A binder at this site has to cover a patch of β-strands where backbone groups, greasy side chains and charges of either sign lie close together. Every polar group it covers gives up water and needs a partner in return. The target is a protein from Alphaproteobacteria annotated as 2,4-dihydroxyhept-2-ene-1,7-dioic acid aldolase, possibly a single domain of it, and the binder is a nanobody. All structures and binding effects here are computed predictions, not measurements.

Target sequence: MKTSTDIKTESAHKYIAQLCKHFAHKVESTFSIDHEAKTAEGLTKFPMGQAVFTAKDNVLSVRAECENEQACKAMQGVFDSHIVKFAFREELEYKWLIE

Starting nanobody: QVQLQESGGGLVQAGGSLRLSCAASERISSFAVMGWFRQGPGKEREFAAAITIIRGTTYYADSVKGRFTISRDNDKNTVYLQMNSLKPDDTAVYYCAAAKQVDLSRVQYASQYDYWGQGTQVTVSS

Backbone model:
């Protein structure tokens, strides 16, 4: 089961680095960032599933795979609660899709 | 513990080709970037090429652009360096390197890489 979102922000690449650096304290989490291109990519392996983050053209894309809908909603909650802390200078608007 | 194992080095005549392989002891998806550095006789270790694991974006030192191609195969857990049009100046020990976090504007710096192989010798004769 998959869930995804796309978030328009000029700081997409920086948020990926902040998220993945934070998660690396607890779980397997990696990232690469290019400050000149404003791109980034990251992978975090949570207990309930894994998420791939990408930043390109000022869009933060999140793509997650989870065992079931409850796991997908748990992962959405983990992302939501963390991004609000890092994006304290702006109001992000986004919606999750479940497939 | 993470282990990187290089193979494919050897002796080749100028103008020839070699393909280096770097096998990782864990899934390469556990890294953000893998790359190759080289150290020639009496020289400092220098950057050759790197590839990001998720999207496969490649980076090359100017001295190897157009001659070397880095690639990865996630299923085989391996990164490759295809070296064409080899020159005597390419003679070096080639080291595989990897990092879990990287600033790609600094991808050429060895300090960005936390994991290193033991190296494989490439010798290019005239």
């Amino acid at each position: 089961m998959k869930t995804s979102t796309d978030i328009k922000t000029e700081s997409a690449h920086k948020y990926i680095a902040q998220l993945c650096k934070h998660f690396a304290h607890k779980v397997e989490s990696t990232f690469s960032i290019d400050h000149e291109a404003k791109t980034a990519e990251g992978l975090t392996k949570f207990p309930m599933g894994q998420a791939v983050f990408t930043a390109k053209d000022n869009v933060l894309s999140v793509r997650a795979e989870c065992e079931n809908e409850q796991a997908c909603k748990a992962m959405q909650g983990v992302f939501d609660s963390h991004i609000v802390k890092f994006a304290f200078r702006e109001e992000l608007e986004y919606k999750w899709l479940i497939e | 513990q993470v282990q990187l194992q290089e193979s494919g080095g050897g002796l080749v005549q100028a103008g020839g080709s070699l393909r280096l392989s770097c096998a990782a002891s864990e899934r390469i998806s556990s890294f953000a970037v893998m790359g190759w550095f080289r150290q020639g006789p009496g020289k400092e270790r220098e950057f050759a090429a790197a590839i990001t694991i998720i999207r496969g974006t490649t980076y090359y030192a100017d001295s190897v652009k157009g001659r070397f191609t880095i690639s990865r195969d996630n299923d085989k857990n391996t990164v490759y360096l295809q070296m064409n049009s080899l020159k005597p100046d390419d003679t070096a020990v080639y080291y595989c390197a990897a990092a879990k976090q990287v600033d790609l504007s600094r991808v050429q710096y060895a300090s960005q890489y936390d994991y290193w192989g033991q190296g494989t010798q490439v010798t290019v004769s005239s």

Numbering runs sequentially along each chain, not by an antibody scheme. At the start, the binder's CDR3 loop pairs backbone to backbone with target F31 and I33, CDR2 lies against target E41, G42 and L43, and A32 in CDR1 rests on target F31. Mutations are always in the binder, and each variant is compared with the parent sequence, the best design so far.

## Positions 54 and 101

Which is predicted to bind more strongly, the parent sequence or a variant with I54->H and Q101->V? The parent, by a wide margin. Its I54, in CDR2, packs against target E41, G42 and L43 and hydrogen-bonds to E41 through the backbone, while its Q101, in CDR3, lies on target F31. The variant yields no reliable bound structure. A polar ring may suit the site of I54 poorly, but either mutation could be responsible, and neither is kept.

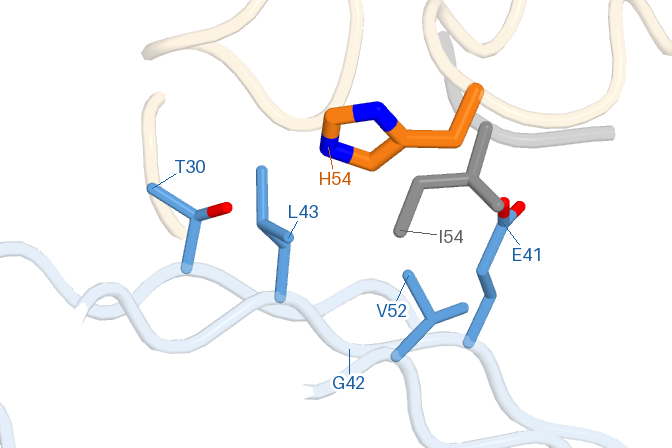
I54->H near target E41, G42 and L43, with the old side chain in gray, the new one in orange and target residues in blue. Only one of the repeated predictions is pictured each time, with dashes for its possible hydrogen bonds; the text follows the consensus of the predictions, so the two can differ.

## Asparagine at 55

How does R55->N alter predicted recognition of the target? It is essentially unchanged. In CDR2, asparagine replaces the arginine's salt bridge to target E41 with a hydrogen bond, keeping the packing and the backbone hydrogen bond. An exposed salt bridge competes with water, which may be why a neutral partner serves as well. R55 stays for now.

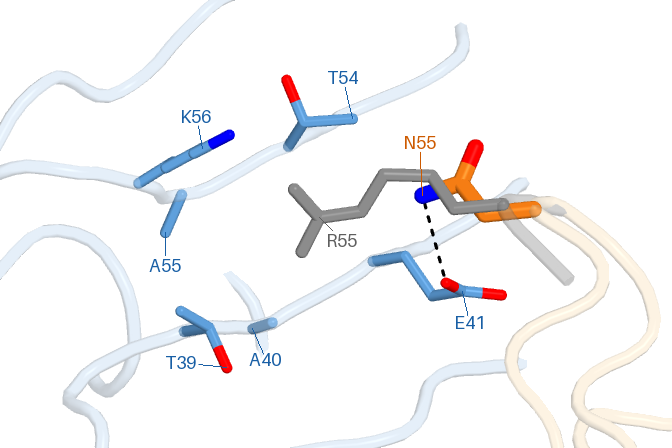
R55->N near target E41 and T54.

## Lysine at 30

Would you expect S30->K to destabilise the complex? Yes, it is predicted to. The CDR1 serine only grazes target E28 and T30, whereas lysine packs against E28 without forming a salt bridge. The added contact does not explain the loss, though confining a long, charged side chain may cost more than it returns. The mutation is dropped.

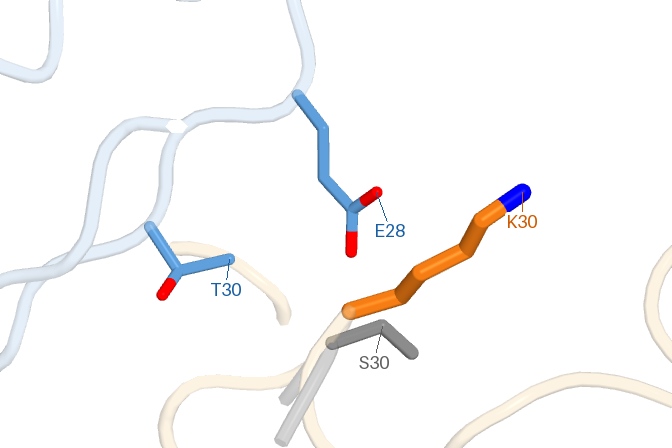
S30->K near target E28 and T30.

## Arginine at 105

What happens to predicted binding with S105->R? It stays roughly the same. This CDR3 serine hardly reaches target I33, and arginine extends to lie against target H35 and E36. Contact at this rim of the site seems to be worth little, so the parent stands.

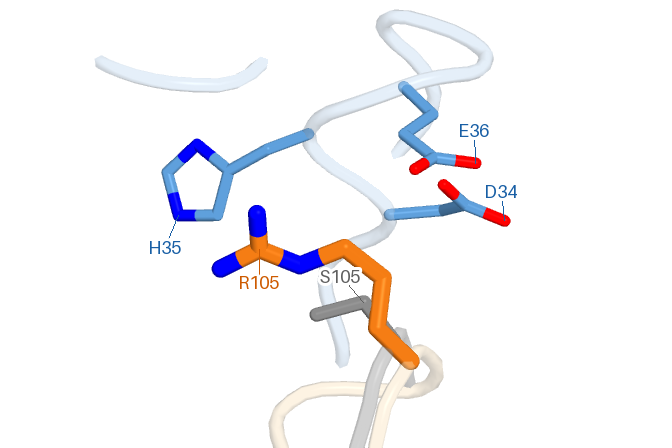
S105->R near target D34, H35 and E36.

## Serine at 55

Does R55->S bring about stronger predicted binding? Yes, much stronger. Serine hydrogen-bonds to target E41 and keeps the backbone hydrogen bond, giving up the salt bridge and the packing. Binder V102 also loses contact with target S32. Asparagine bonded similarly without any gain, so the advantage plausibly lies in serine's small size, which offers the carboxylate a partner without crowding it. This variant becomes the parent sequence.

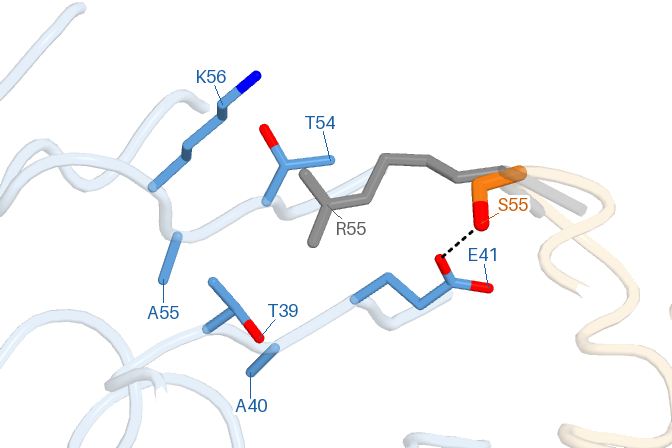
R55->S near target E41 and T54.

## Lysine at 29

Which ranks higher in predicted binding, S29->K or the parent sequence? The parent does. Its S29, in CDR1, hydrogen-bonds to target K45, while lysine merely brushes target E28, T30 and L43. A lysine cannot accept a hydrogen bond from K45 and brings a like charge, which probably accounts for the loss. Binder V102 regains contact with target S32, but the variant is set aside.

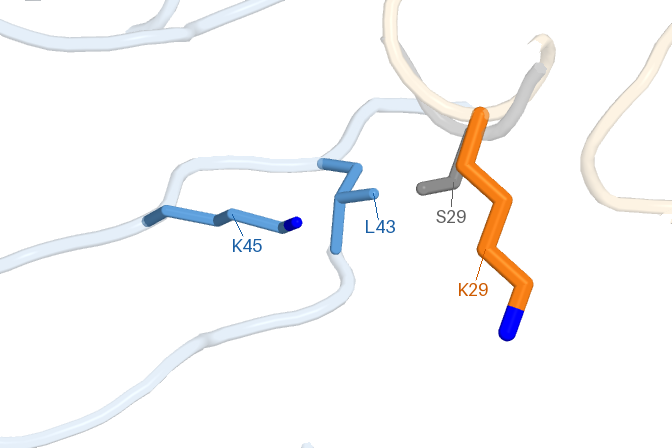
S29->K near target L43 and K45.

## Positions 29 and 104

How do S29->W and L104->K together alter recognition? It is predicted to worsen. Tryptophan packs on target L43 but loses the hydrogen bond to K45. In CDR3, lysine preserves the leucine's packing on target S32, I33 and D34 and its backbone bond to I33. Elsewhere, binder I54 loses its backbone bond to target E41, and V102 touches target S32 again. The lost hydrogen bonds may matter, but the mutations cannot be judged separately, and both are discarded.

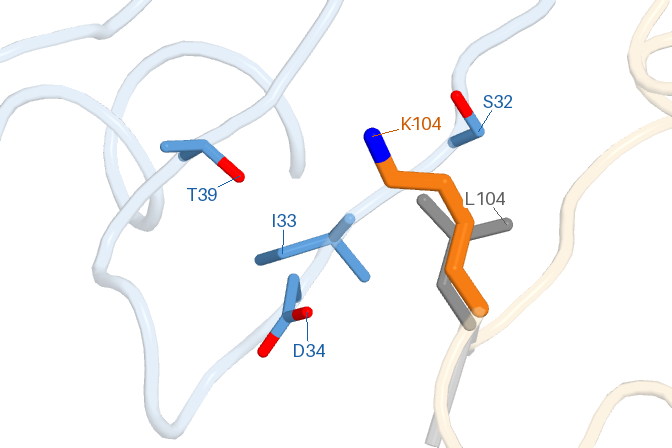
L104->K near target S32, I33 and D34.

## Tyrosine at 55

Is S55->Y likely to destabilise the complex? Yes, the prediction is a less stable complex. Tyrosine keeps the backbone bond to target E41, packs on E41 and target T54, and hydrogen-bonds to T54, while binder V102 picks up target S32. However, the serine's side-chain bond to E41 is gone. A broader footprint apparently cannot replace a compact partner for that carboxylate, so S55 stays.

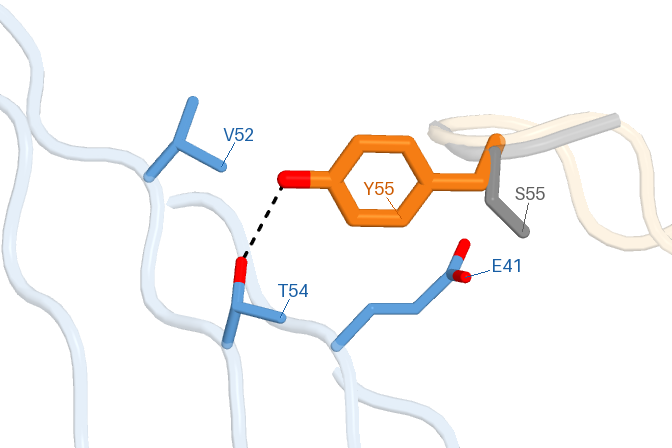
S55->Y near target E41, V52 and T54.

## Isoleucine at 102

What becomes of predicted binding if we go with V102->I? Very little changes. Both residues make the CDR3 backbone bonds to target F31 and I33, and isoleucine adds packing on target S32. Both are β-branched and suit an extended strand, which may matter more than the extra carbon. Valine is retained.

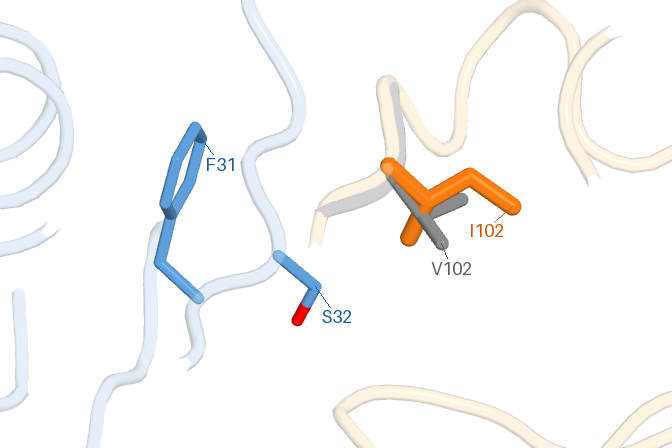
V102->I near target F31 and S32.

## Leucine at 28

Does I28->L give stronger predicted binding than the parent sequence? No, it about matches the parent. Neither side chain at this CDR1 position makes lasting contact with the target, and exchanging hydrophobic isomers leaves the chemistry much the same. I28 remains.

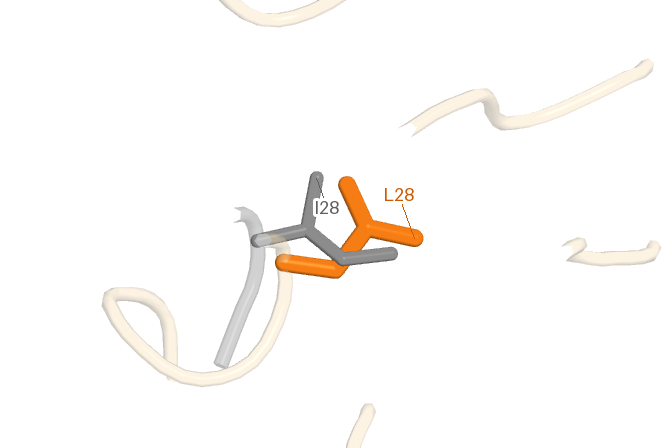
I28->L, with no target residue close enough to draw.

## Glutamate at 112

Rank Q112->E against the parent sequence: which is predicted to bind more strongly? The variant appears stronger. Neither residue at this CDR3 position steadily touches the target, so contacts do not explain the gain. The new negative charge might affect the loop's shape or longer-range electrostatics. E112 joins S55 in the parent sequence.

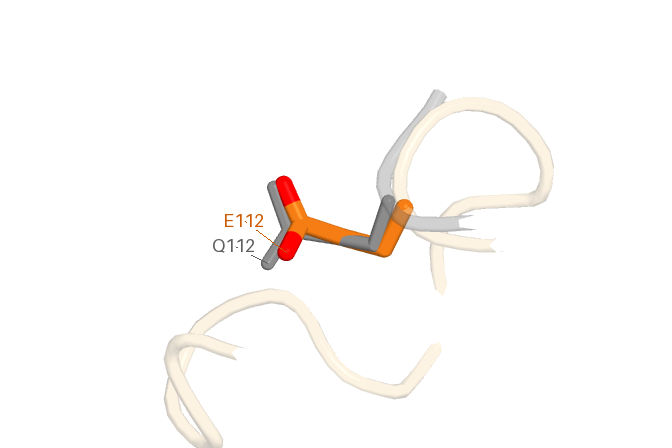
Q112->E, with no target residue close enough to draw.

## Histidine at 55

What does S55->H do to predicted recognition? It worsens sharply. Histidine keeps the backbone bond to target E41, packs on it and hydrogen-bonds to target T54, but loses the side-chain bond to E41.

The effects spread. Binder T52 gains a hydrogen bond to E41, V102 touches target S32, and E26 moves away from the like charge of target E28. Meanwhile binder S30 loses its bond to E28 and I54 leaves target V52. As with tyrosine, a ring seems to fit poorly here, and serine is kept.

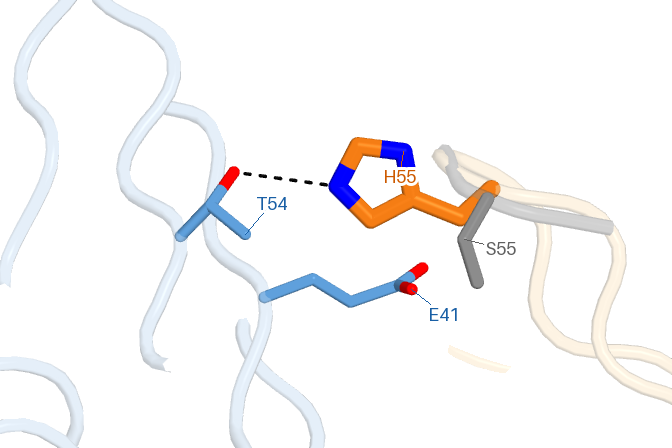
S55->H near target E41 and T54.

## Positions 52 and 104

Would you expect T52->H with L104->V to destabilise the complex? Yes, and the predicted loss is large. In the parent, T52 in CDR2 lightly touches target S32 and E41, while L104 lies along target S32, I33 and D34. The variant has no dependable docked arrangement. Histidine may crowd the interface or valine may cover too little of it, but the effects cannot be separated. Neither is carried forward.

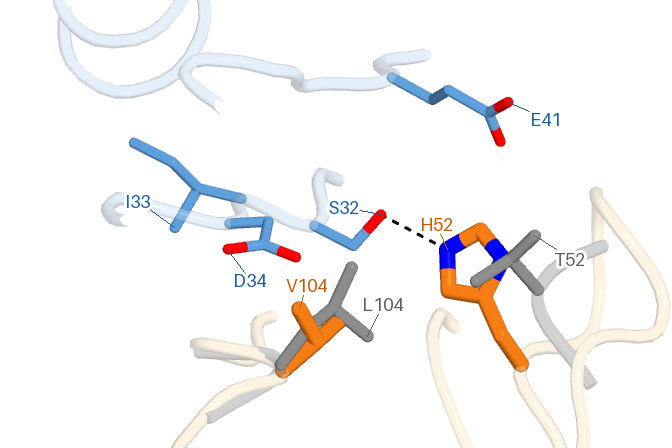
T52->H and L104->V near target S32, I33, D34 and E41.

## Alanine at 30

What happens to predicted binding with S30->A? It is roughly unchanged. In the present parent, S30 hydrogen-bonds to target E28, whereas alanine only skims E28 and T30. That bond therefore looks dispensable. Given the earlier result with lysine, staying small and uncharged may matter more here than the hydroxyl. The parent keeps its serine.

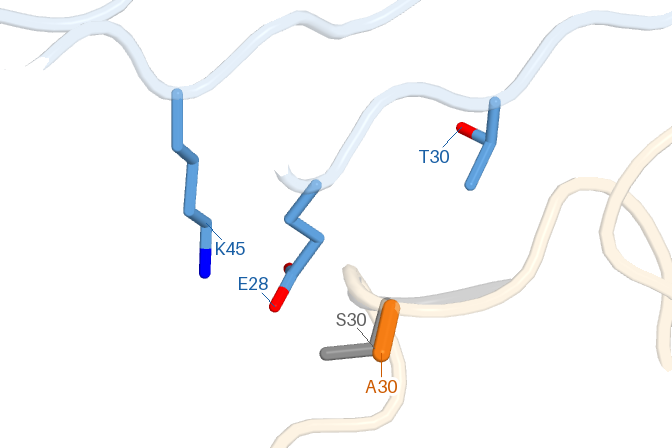
S30->A near target E28, T30 and K45.

## Phenylalanine at 104

Does L104->F lead to stronger predicted binding? No, it is far weaker. Leucine packs along target S32, I33 and D34 and pairs with the backbone of I33, but with phenylalanine no trustworthy complex emerges. This single mutation suggests that hydrophobicity is not enough, since a broad, rigid ring may not fit where leucine does. L104 stays.

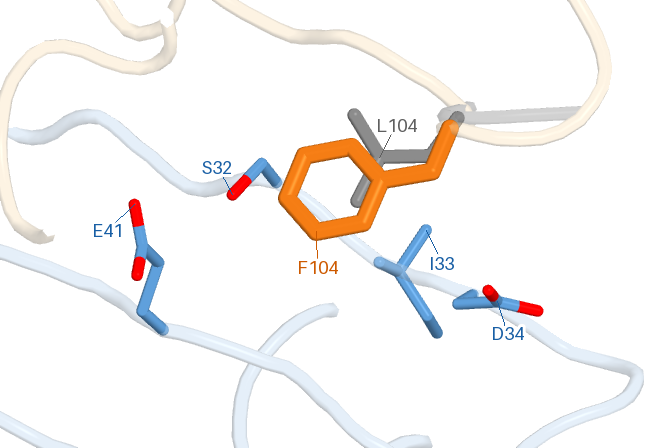
L104->F near target S32, I33, D34 and E41.

## Positions 29 and 99

Which should bind more strongly in the model, the parent sequence or a variant with S29->N and A99->V? The variant comes out ahead. Asparagine keeps the hydrogen bond to target K45 and adds packing on target L43. Position 99, in CDR3, makes no steady target contact before or after.

Nearby, binder S30 gains a hydrogen bond to K45, and Q101 bonds to the backbone of target C20 and S29, while K100 stops packing on target T30. Asparagine may fit better, or valine may brace the loop, so the credit belongs to the pair. Both enter the parent sequence.

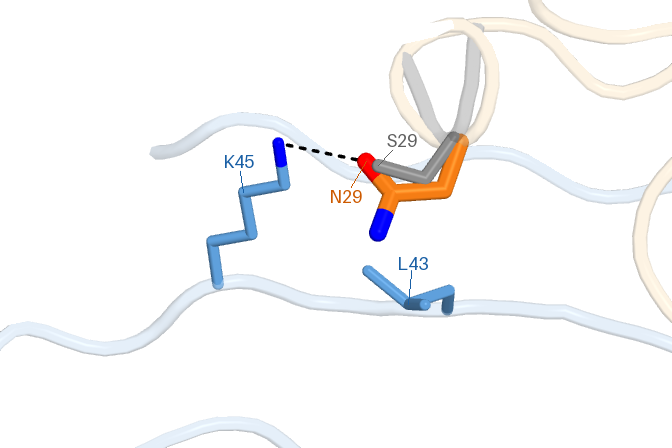
S29->N near target L43 and K45.

## Position 102 revisited

How does V102->I alter predicted recognition in this new parent? It is again about the same. Valine now packs on target S32 itself, and isoleucine reproduces that contact along with the backbone bonds to F31 and I33. The position seems to work mainly through its backbone, and valine stays.

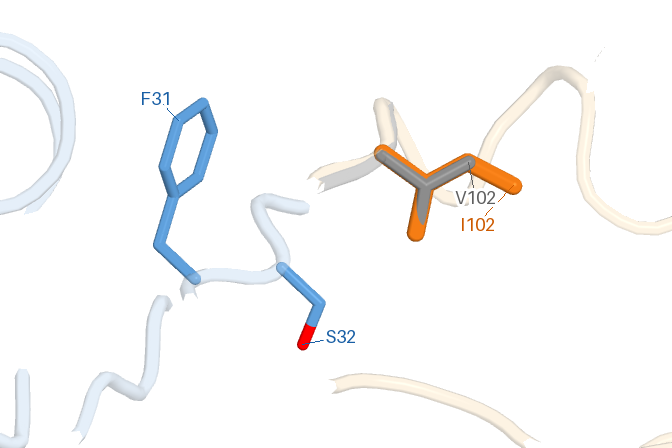
V102->I in the updated parent, near target F31 and S32.

## What the target wants

The best design carries S29->N, R55->S, A99->V and Q112->E. It is predicted to bind far better than the starting nanobody, with a confidently modelled interface.

Final sequence: QVQLQESGGGLVQAGGSLRLSCAASERINSFAVMGWFRQGPGKEREFAAAITIISGTTYYADSVKGRFTISRDNDKNTVYLQMNSLKPDDTAVYYCAAVKQVDLSRVQYASEYDYWGQGTQVTVSS

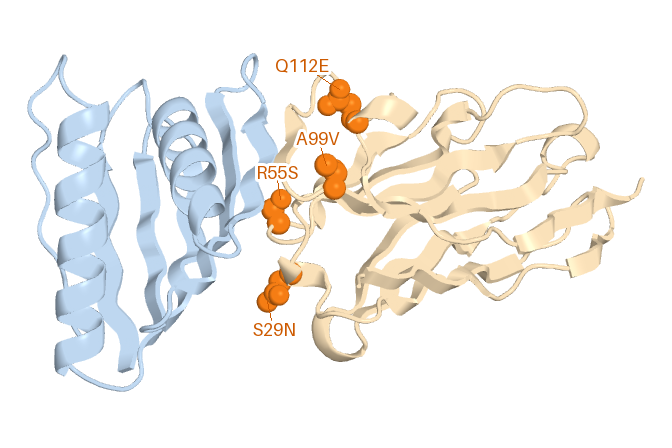
The whole final complex, with the target in pale blue, the binder in pale orange and side chains that differ from the start as orange spheres.

The predictions favor a CDR3 that pairs with the target's strand, through the backbones of binder K100, V102 and L104 against target F31 and I33. Valine or isoleucine serves at 102. Leucine is the safest choice at 104, where phenylalanine is strongly disfavored and lysine and valine appear only in losing pairs. Binder Q101 and A32 cover target F31, and K100 forms a salt bridge with target E28.

In CDR2, the favored arrangement is a hydrophobic I54 over target E41, G42, L43 and V52, followed by a small hydrogen-bonding residue facing E41. Serine at 55 clearly outranks arginine and, by implication, asparagine, while tyrosine and histidine are best avoided.

In CDR1, the predictions favor a neutral partner for target K45 at 29, with asparagine doing best in the company of V99, and a small residue at 30. Lysine is disfavored at both positions. Away from the contact surface, glutamate at 112 helps for reasons that remain unclear. Overall, the modelled site rewards backbone pairing and compact polar partners, and gives little for extra contact made by bulkier side chains.